Substitutions in a minibinder designed against a RidA family protein

The starting design was an 81-residue minibinder that laid two helices against a RidA family protein from the Terrabacteria group. All structures and effects of substitutions described here were computed, not measured.

Target sequence: MKECIGQKPRVPYSAAVKAGGFIFVSGQLPTDANGAVQGGIREQTALCLDKVKAILEEAGSSMDKVVKTTVYITDKADFAAMNEVYVQYFPENRPSRACVVAGLVIDAKIEIEAVALQ

Starting binder sequence: GLSPAERRERLRALRERLAKLQQFLRWGERLEKKLEAELAELEAANDPEAEDVRAMLEADRKEMEIYRGMIAETERQIRAQ

Folding the sequences together gives this model.
């Protein structure tokens, strides 16, 4: 059975889905509470990961239970700076990762999705 | 306006933001030194990877300028409280 977390009437996806012993967190964009994107790659990376963390905590899990991330950046030149922030969220037993350059649906530098154990 | 409690909460939030931005700037300065050293080695070797490292260094420097501007604005907001 799957359990959907964070559904909203006008959004065609859940913030996360619990199924099969895992939690699948939708890609998080670095929008603040007002919907604005601010700062450079470091601030945007931190906000995406803070949102992943908050969703996992709402679902009863935690960042140390993340087993997979996928990181989308819009410019490969941002890779090193993104990593400096990223490692702070996964200091030990780091999840497997894909990091790719891709266009995003809003004007942002990064999007992050995650899969964690329940 | 803001109540005294609301003003204290906003000031705390501004200080937390300032500390985070200053940390990002310090990390950017550390990365700059690391990339400058790596770039010097790659250029001396005529290694084509120098192009990617040079781009990362330029991106880091541009981002640090963004954080310097945001730090200055945040400091201004703190002084206005």
């Amino acid at each position: 059975m799957k359990e959907c977390i964070g559904q909203k009437p006008r959004v065609p996806y859940s913030a996360a889905v619990k199924a099969g012993g895992f939690i699948f967190v939708s890609g998080q964009l670095p929008t603040d509470a007002n919907g604005a994107v601010q700062g450079g790659i470091r601030e945007q990376t931190a906000l995406c990961l803070d949102k992943v963390k908050a969703i996992l905590e709402e679902a009863g899990s935690s960042m140390d239970k993340v087993v997979k991330t996928t990181v989308y950046i819009t410019d490969k030149a941002d890779f090193a700076a993104m990593n400096e922030v990223y490692v702070q969220y996964f200091p030990e037993n780091r999840p497997s990762r894909a990091c790719v350059v891709a266009g995003l649906v809003i004007d942002a530098k990064i999007e992050i999705e995650a899969v964690a154990l329940q | 306006g803001l109540s005294p409690a609301e003003r204290r909460e906003r000031l705390r939030a501004l200080r937390e933001r300032l500390a985070k931005l200053q940390q990002f700037l310090r990390w950017g300065e550390r990365l700059e030194k690391k990339l400058e050293a790596e770039l010097a080695e790659l250029e001396a070797a005529n290694d084509p990877e120098a192009e990617d490292v040079r781009a990362m260094l330029e991106a880091d420097r541009k981002e640090m300028e963004i954080y310097r501007g945001m730090i200055a604005e945040t400091e201004r907001q703190i002084r206005a409280q």

On binder helix 1, R17 and K20 formed salt bridges with target E43 and D50, while F24 lay against target R42 and E43. Binder W27 and L31 covered a target helix running from A80 to Q88. On helix 2, binder D52 paired with target K76, M56 and A59 rested on target A77, and D60 paired with target R42. Binder E63, I66, Y67 and M70 met target residues G39 to E43, where a loop leads into a helix. Each variant was made from the running best and compared with it.

The first variant carried E63->V. Binder E63 had contacted target G40, I41 and R42, hydrogen-bonding to the backbone of the latter two and forming a salt bridge with R42, although it lay near the like charge of target D78. The variant scored far below the starting design and gave no reliable binding pose. Valine can form neither hydrogen bonds nor salt bridges with its side chain, which probably accounted for the loss.

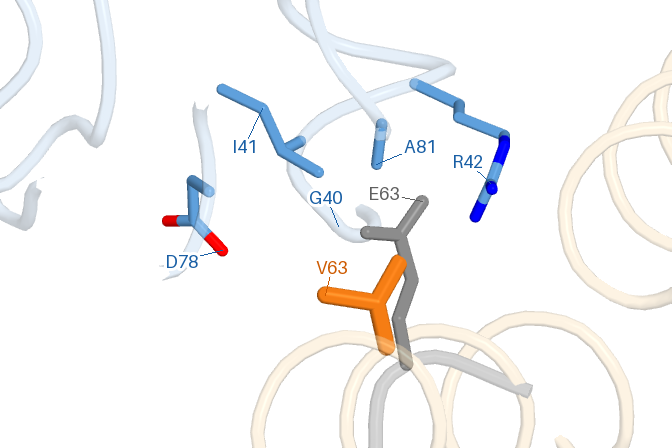
E63->V overlaid on the earlier pose near target G40, I41, R42 and D78, with the old side chain gray, the new one orange and target residues blue. The close-ups each come from a single predicted structure, whose polar contacts are dashed; the text goes by what most predictions agree on, which may be fewer bonds.

K20->A shortened the binder lysine that paired with target D50. Predicted binding was sharply reduced, and the binder could not be placed with confidence. The positive charge may have helped to orient helix 1 over an acidic part of the target.

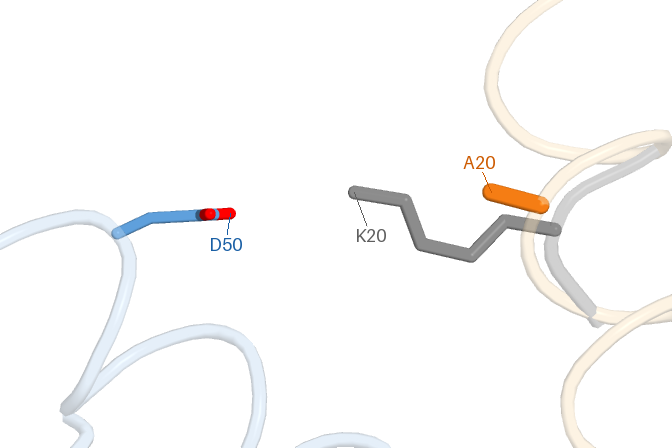
K20->A overlaid on the earlier pose, beside target D50.

F24->Y added a hydroxyl to the binder ring lying against target R42 and E43. This substitution was computed to be favorable and became the running best. Y24 touched the same residues, and binder W27 gained contact with target E84, while E63 and Y67 lost their hydrogen bonds to the R42 backbone and E63 no longer packed against R42. A more polar ring may suit these charged neighbors, but the contacts did not clearly explain the gain.

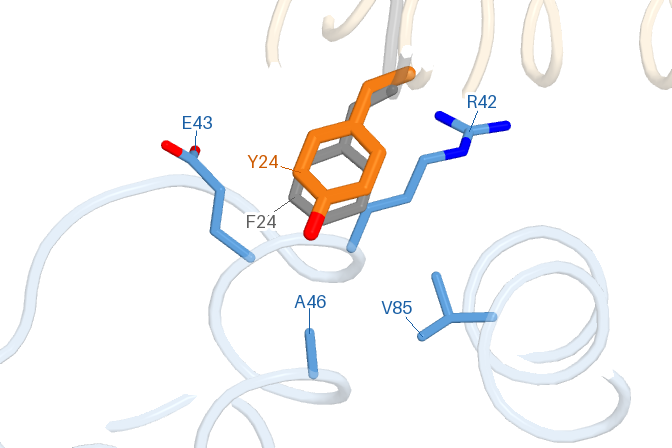
F24->Y with target R42, E43, A46 and V85.

W27->S replaced the large binder side chain covering target E84, V85 and Q88. Predicted affinity decreased greatly, and no dependable pose emerged. Serine was probably too small and polar to cover the surface around V85.

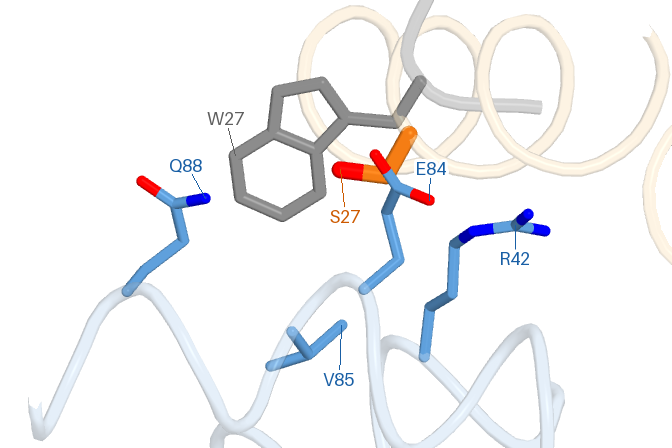
W27->S overlaid on the earlier pose, with target R42, E84, V85 and Q88.

E63->W put an indole in place of the binder glutamate, which still touched target G40, hydrogen-bonded to the I41 backbone and paired with R42. The variant scored far below the running best, with its placement uncertain. The likely cause was loss of the carboxylate, perhaps compounded by crowding.

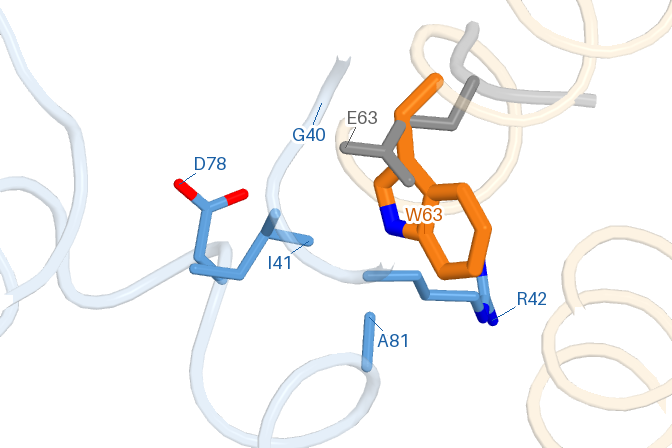
E63->W overlaid on the earlier pose, with target G40, I41, R42 and D78.

E63->A trimmed the same glutamate, with its links to target I41 and R42, to a methyl group. This was predicted to weaken binding severely, again leaving no trustworthy pose. Because alanine adds no bulk, the result pointed to the missing acidic group as the shared problem at this position.

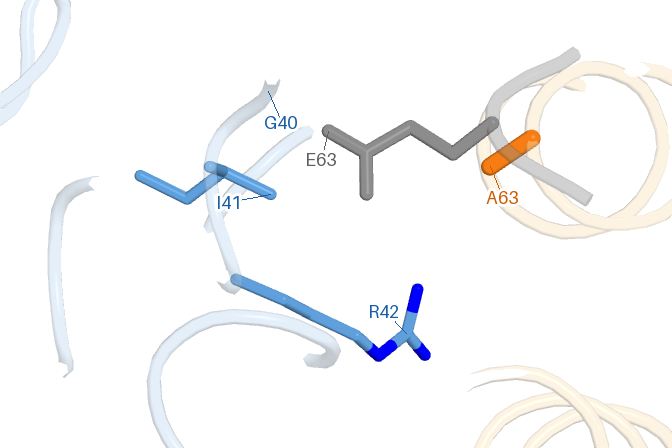
E63->A with target G40, I41 and R42.

R30->K exchanged one basic residue for another at a helix 1 position that had no consistent contact with the target. Predicted binding was essentially unchanged, and the substitution was not kept. K30 also formed no lasting contact, so the exchange probably mattered little to the interface.

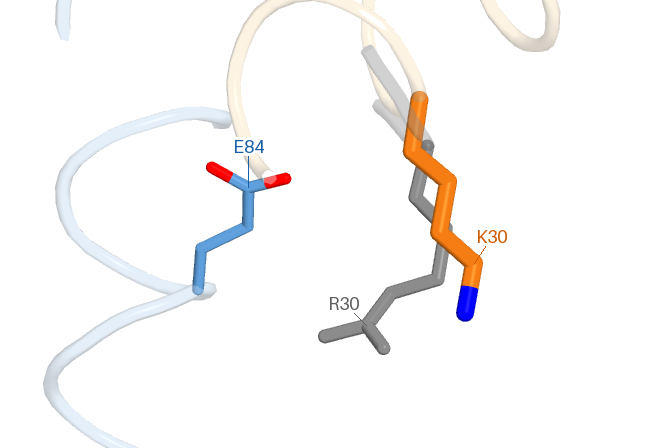
R30->K with target E84.

L21->H altered a binder residue that only grazed target E43. Predicted affinity increased, and the variant became the running best. H21 hydrogen-bonded to E43, which also gained a salt bridge from binder K20. Binder E63 recovered its packing and backbone hydrogen bond with target R42 and no longer lay close to D78, although binder Y67 stopped packing against R42. Histidine probably helped by giving the E43 carboxylate a polar partner, which leucine could not provide.

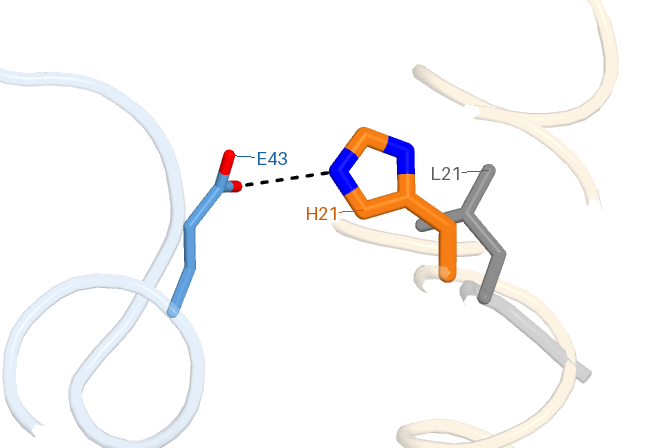
L21->H with target E43.

K20->Q substituted a neutral amide for the binder lysine, now paired with target E43. The change was computed to be highly unfavorable, and the complex had no well-defined arrangement. Together with the alanine result, this suggested that position 20 needed positive charge, and that a fairly long polar side chain was not enough.

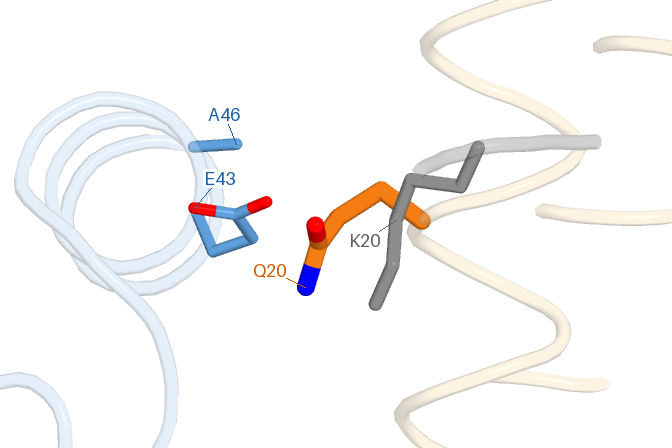
K20->Q with target E43 and A46.

The next variant combined K20->E with Y24->N, altering both the salt bridge to target E43 and the ring lying on R42 and E43. It scored far below the running best and yielded no credible pose. A glutamate could repel E43, and asparagine would cover less surface than tyrosine, but the two effects could not be separated.

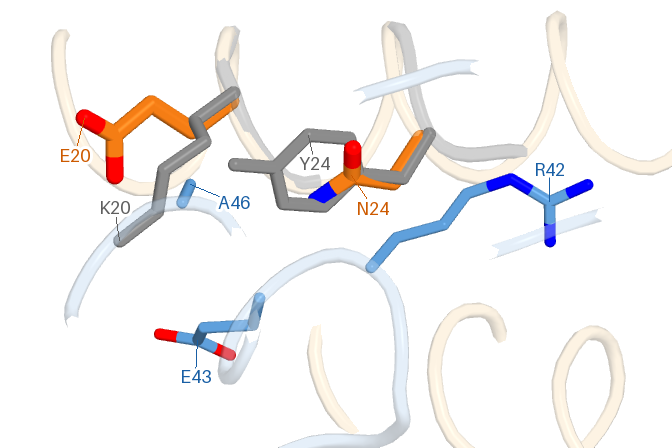
K20->E and Y24->N overlaid on the earlier pose, with target R42, E43 and A46.

L31->E and M56->Y were introduced together. Binder L31 had rested on target A80, A81 and E84, and binder M56 on A77. Predicted binding was greatly reduced, with no reliable placement of the binder. Glutamate may have been ill suited to two alanines and an acid, and tyrosine may have fitted poorly against A77. Either or both could have been responsible.

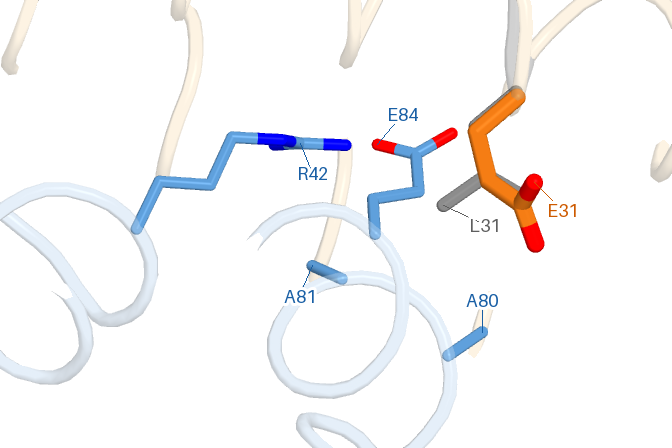
L31->E overlaid on the earlier pose, with target R42, A80, A81 and E84.

W27->M replaced the binder tryptophan, which at this stage touched target R42, V85 and Q88. The variant scored above the running best and took its place. M27 kept contact with R42 and V85 and touched E84 instead of Q88. Taken with the serine result, this suggested that the site favored a sizeable nonpolar side chain, and that flexible methionine fitted it more easily than a rigid indole.

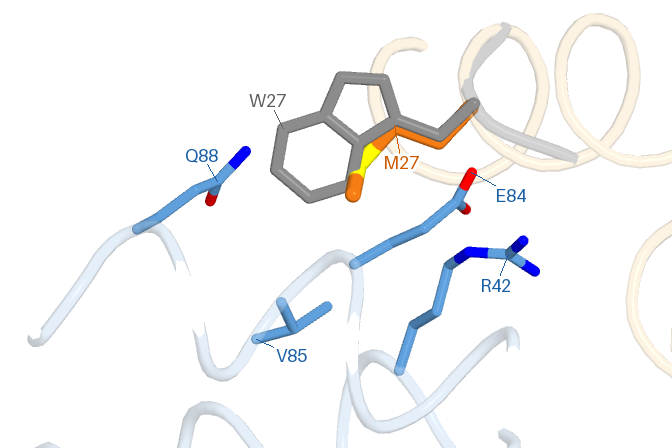
W27->M with target R42, E84, V85 and Q88.

Another variant paired K62->E with E63->D. Binder K62 had no persistent target contact, whereas E63 touched target G40, bonded to the I41 and R42 backbone and formed a salt bridge with R42. The pair was predicted to strengthen binding, and both substitutions were carried forward. D63 retained the G40 contact, the I41 hydrogen bond and the salt bridge, while binder Y67 took over the packing and backbone hydrogen bond at R42. The shorter acid may have let Y67 settle closer. E62 made no steady contact, but its reversed charge could also have contributed, and neither change was tested alone.

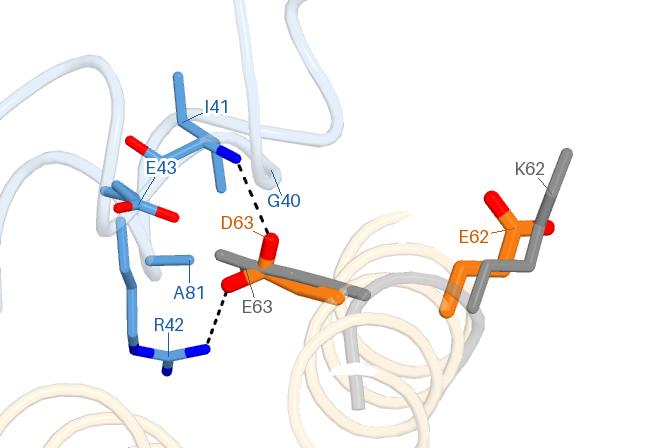
K62->E and E63->D with target G40, I41, R42 and E43.

A59->H and D63->Y changed the binder alanine resting on target A77 and the aspartate engaging G40, I41 and R42. Predicted affinity decreased steeply. Both new residues hydrogen-bonded to target D78, and helix 2 gained contacts with target K76, F79 and E43. However, position 63 lost its I41 hydrogen bond and R42 salt bridge, binder H21 left E43, and M27 left R42. The added contacts apparently did not make up for these losses, although the effect could not be assigned to one substitution.

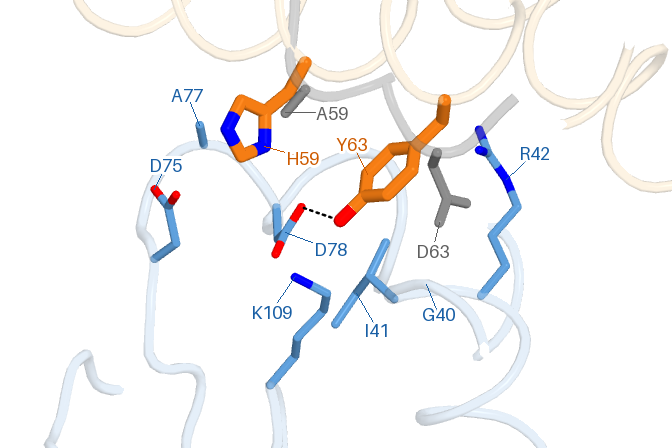
A59->H and D63->Y with target I41, R42, A77 and D78.

D63->M placed a flexible, uncharged side chain where the binder aspartate bonded to target I41 and R42. It was computed to be very unfavorable, and the pose became uncertain. As with the other nonpolar residues tried here, packing alone seemed unable to replace a carboxylate.

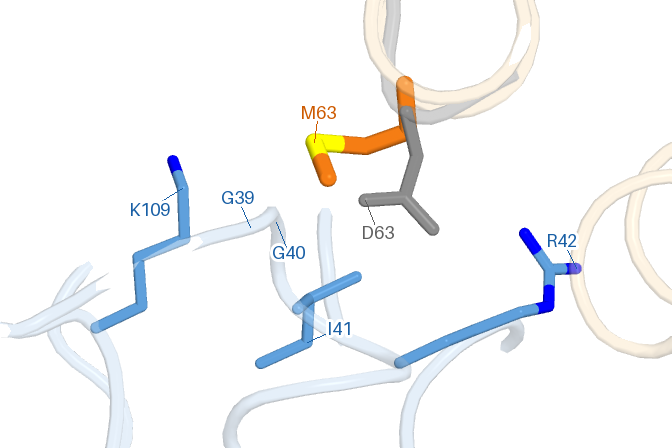
D63->M overlaid on the earlier pose, with target G39, G40, I41 and R42.

I66->V removed one carbon from the binder residue lying on target G39. The variant scored about level with the running best and was not adopted. V66 still touched G39, suggesting that either branched side chain could cover this part of the loop.

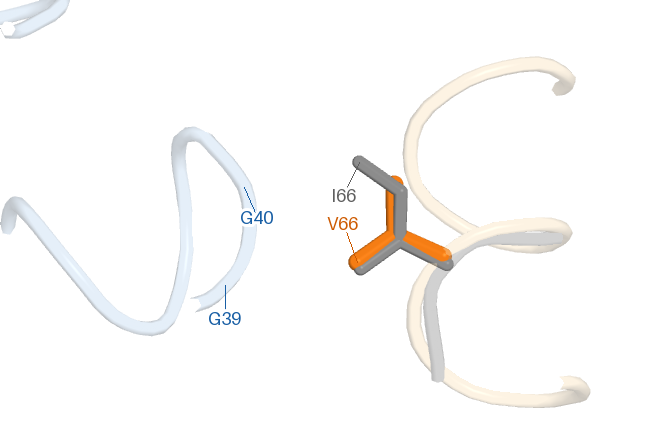
I66->V with target G39 and G40.

L31->I moved the branch point of the binder side chain that contacted target A80, A81 and E84. Predicted binding was reduced, so leucine was retained. I31 touched A80 and E84 but not A81, possibly because branching nearer the backbone gave a poorer fit to the shallow alanine surface.

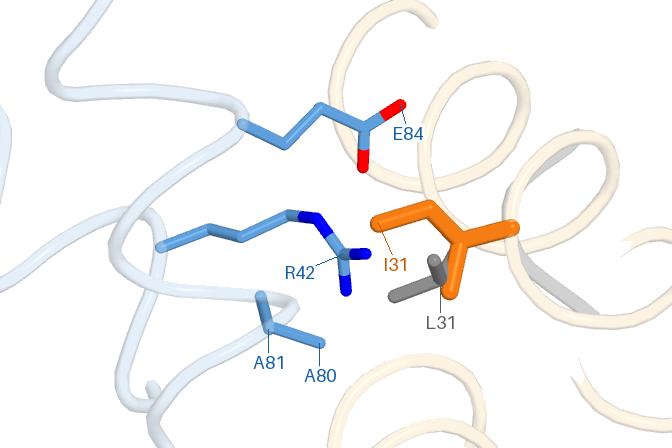
L31->I with target R42, A80, A81 and E84.

Y67->H replaced the binder tyrosine that packed against target G40, R42 and E43 and hydrogen-bonded to their backbone. The substitution was predicted to weaken binding greatly. H67 kept only a contact with E43. Binder H21 also lost its hydrogen bond to E43, M27 its contact with R42, and D63 its contact with G40. Histidine was probably too short to reach the backbone as tyrosine had, loosening the neighboring interactions.

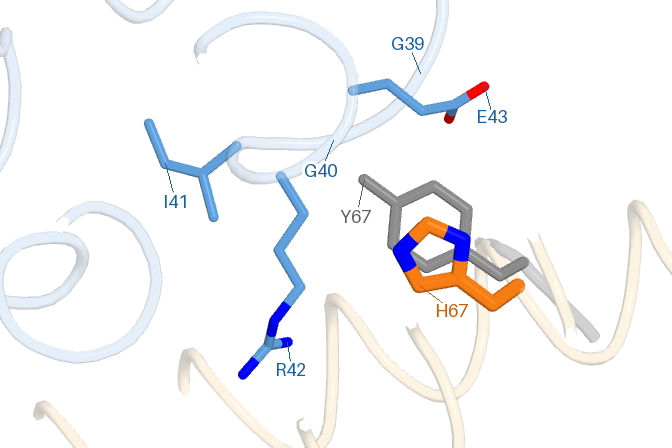
Y67->H with target G39, G40, I41, R42 and E43.

The best design overall carried L21->H, F24->Y, W27->M, K62->E and E63->D. It scored far above the starting design, and its interface was predicted with confidence.

Final binder sequence: GLSPAERRERLRALRERLAKHQQYLRMGERLEKKLEAELAELEAANDPEAEDVRAMLEADREDMEIYRGMIAETERQIRAQ

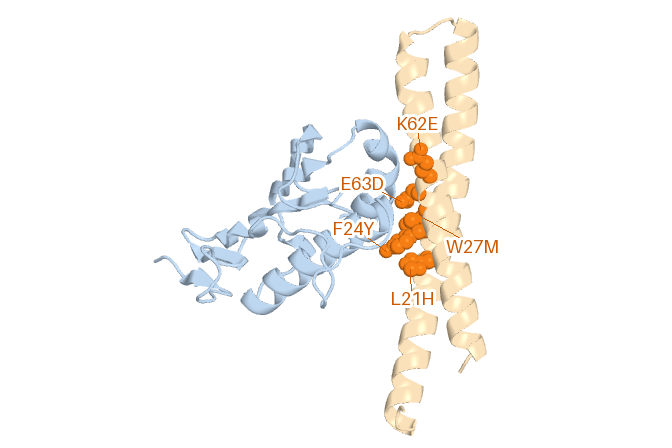
The final complex, with the target pale blue, the binder pale orange and the side chains that differ from the start shown as orange spheres.

The predictions favored a binder built around target G40 to E43. Binder position 63 needed an acid, aspartate in the best design, to engage the I41 backbone and the R42 side chain, and tyrosine at 67 supplied further backbone hydrogen bonds. Histidine at 21 and tyrosine at 24 suited the charged surface at R42 and E43. Lysine was favored at 20, even though it showed no steady contact in the final complex. Against target A80 to V85, the preferred residues were nonpolar, with methionine at 27 and leucine at 31. The salt bridges from binder D52 to target K76 and D60 to R42 persisted but were not tested, while positions 30 and 66 tolerated conservative changes.

The predictions argued against uncharged residues at 63, loss of the positive charge at 20, a small polar residue at 27, isoleucine at 31 and histidine at 67.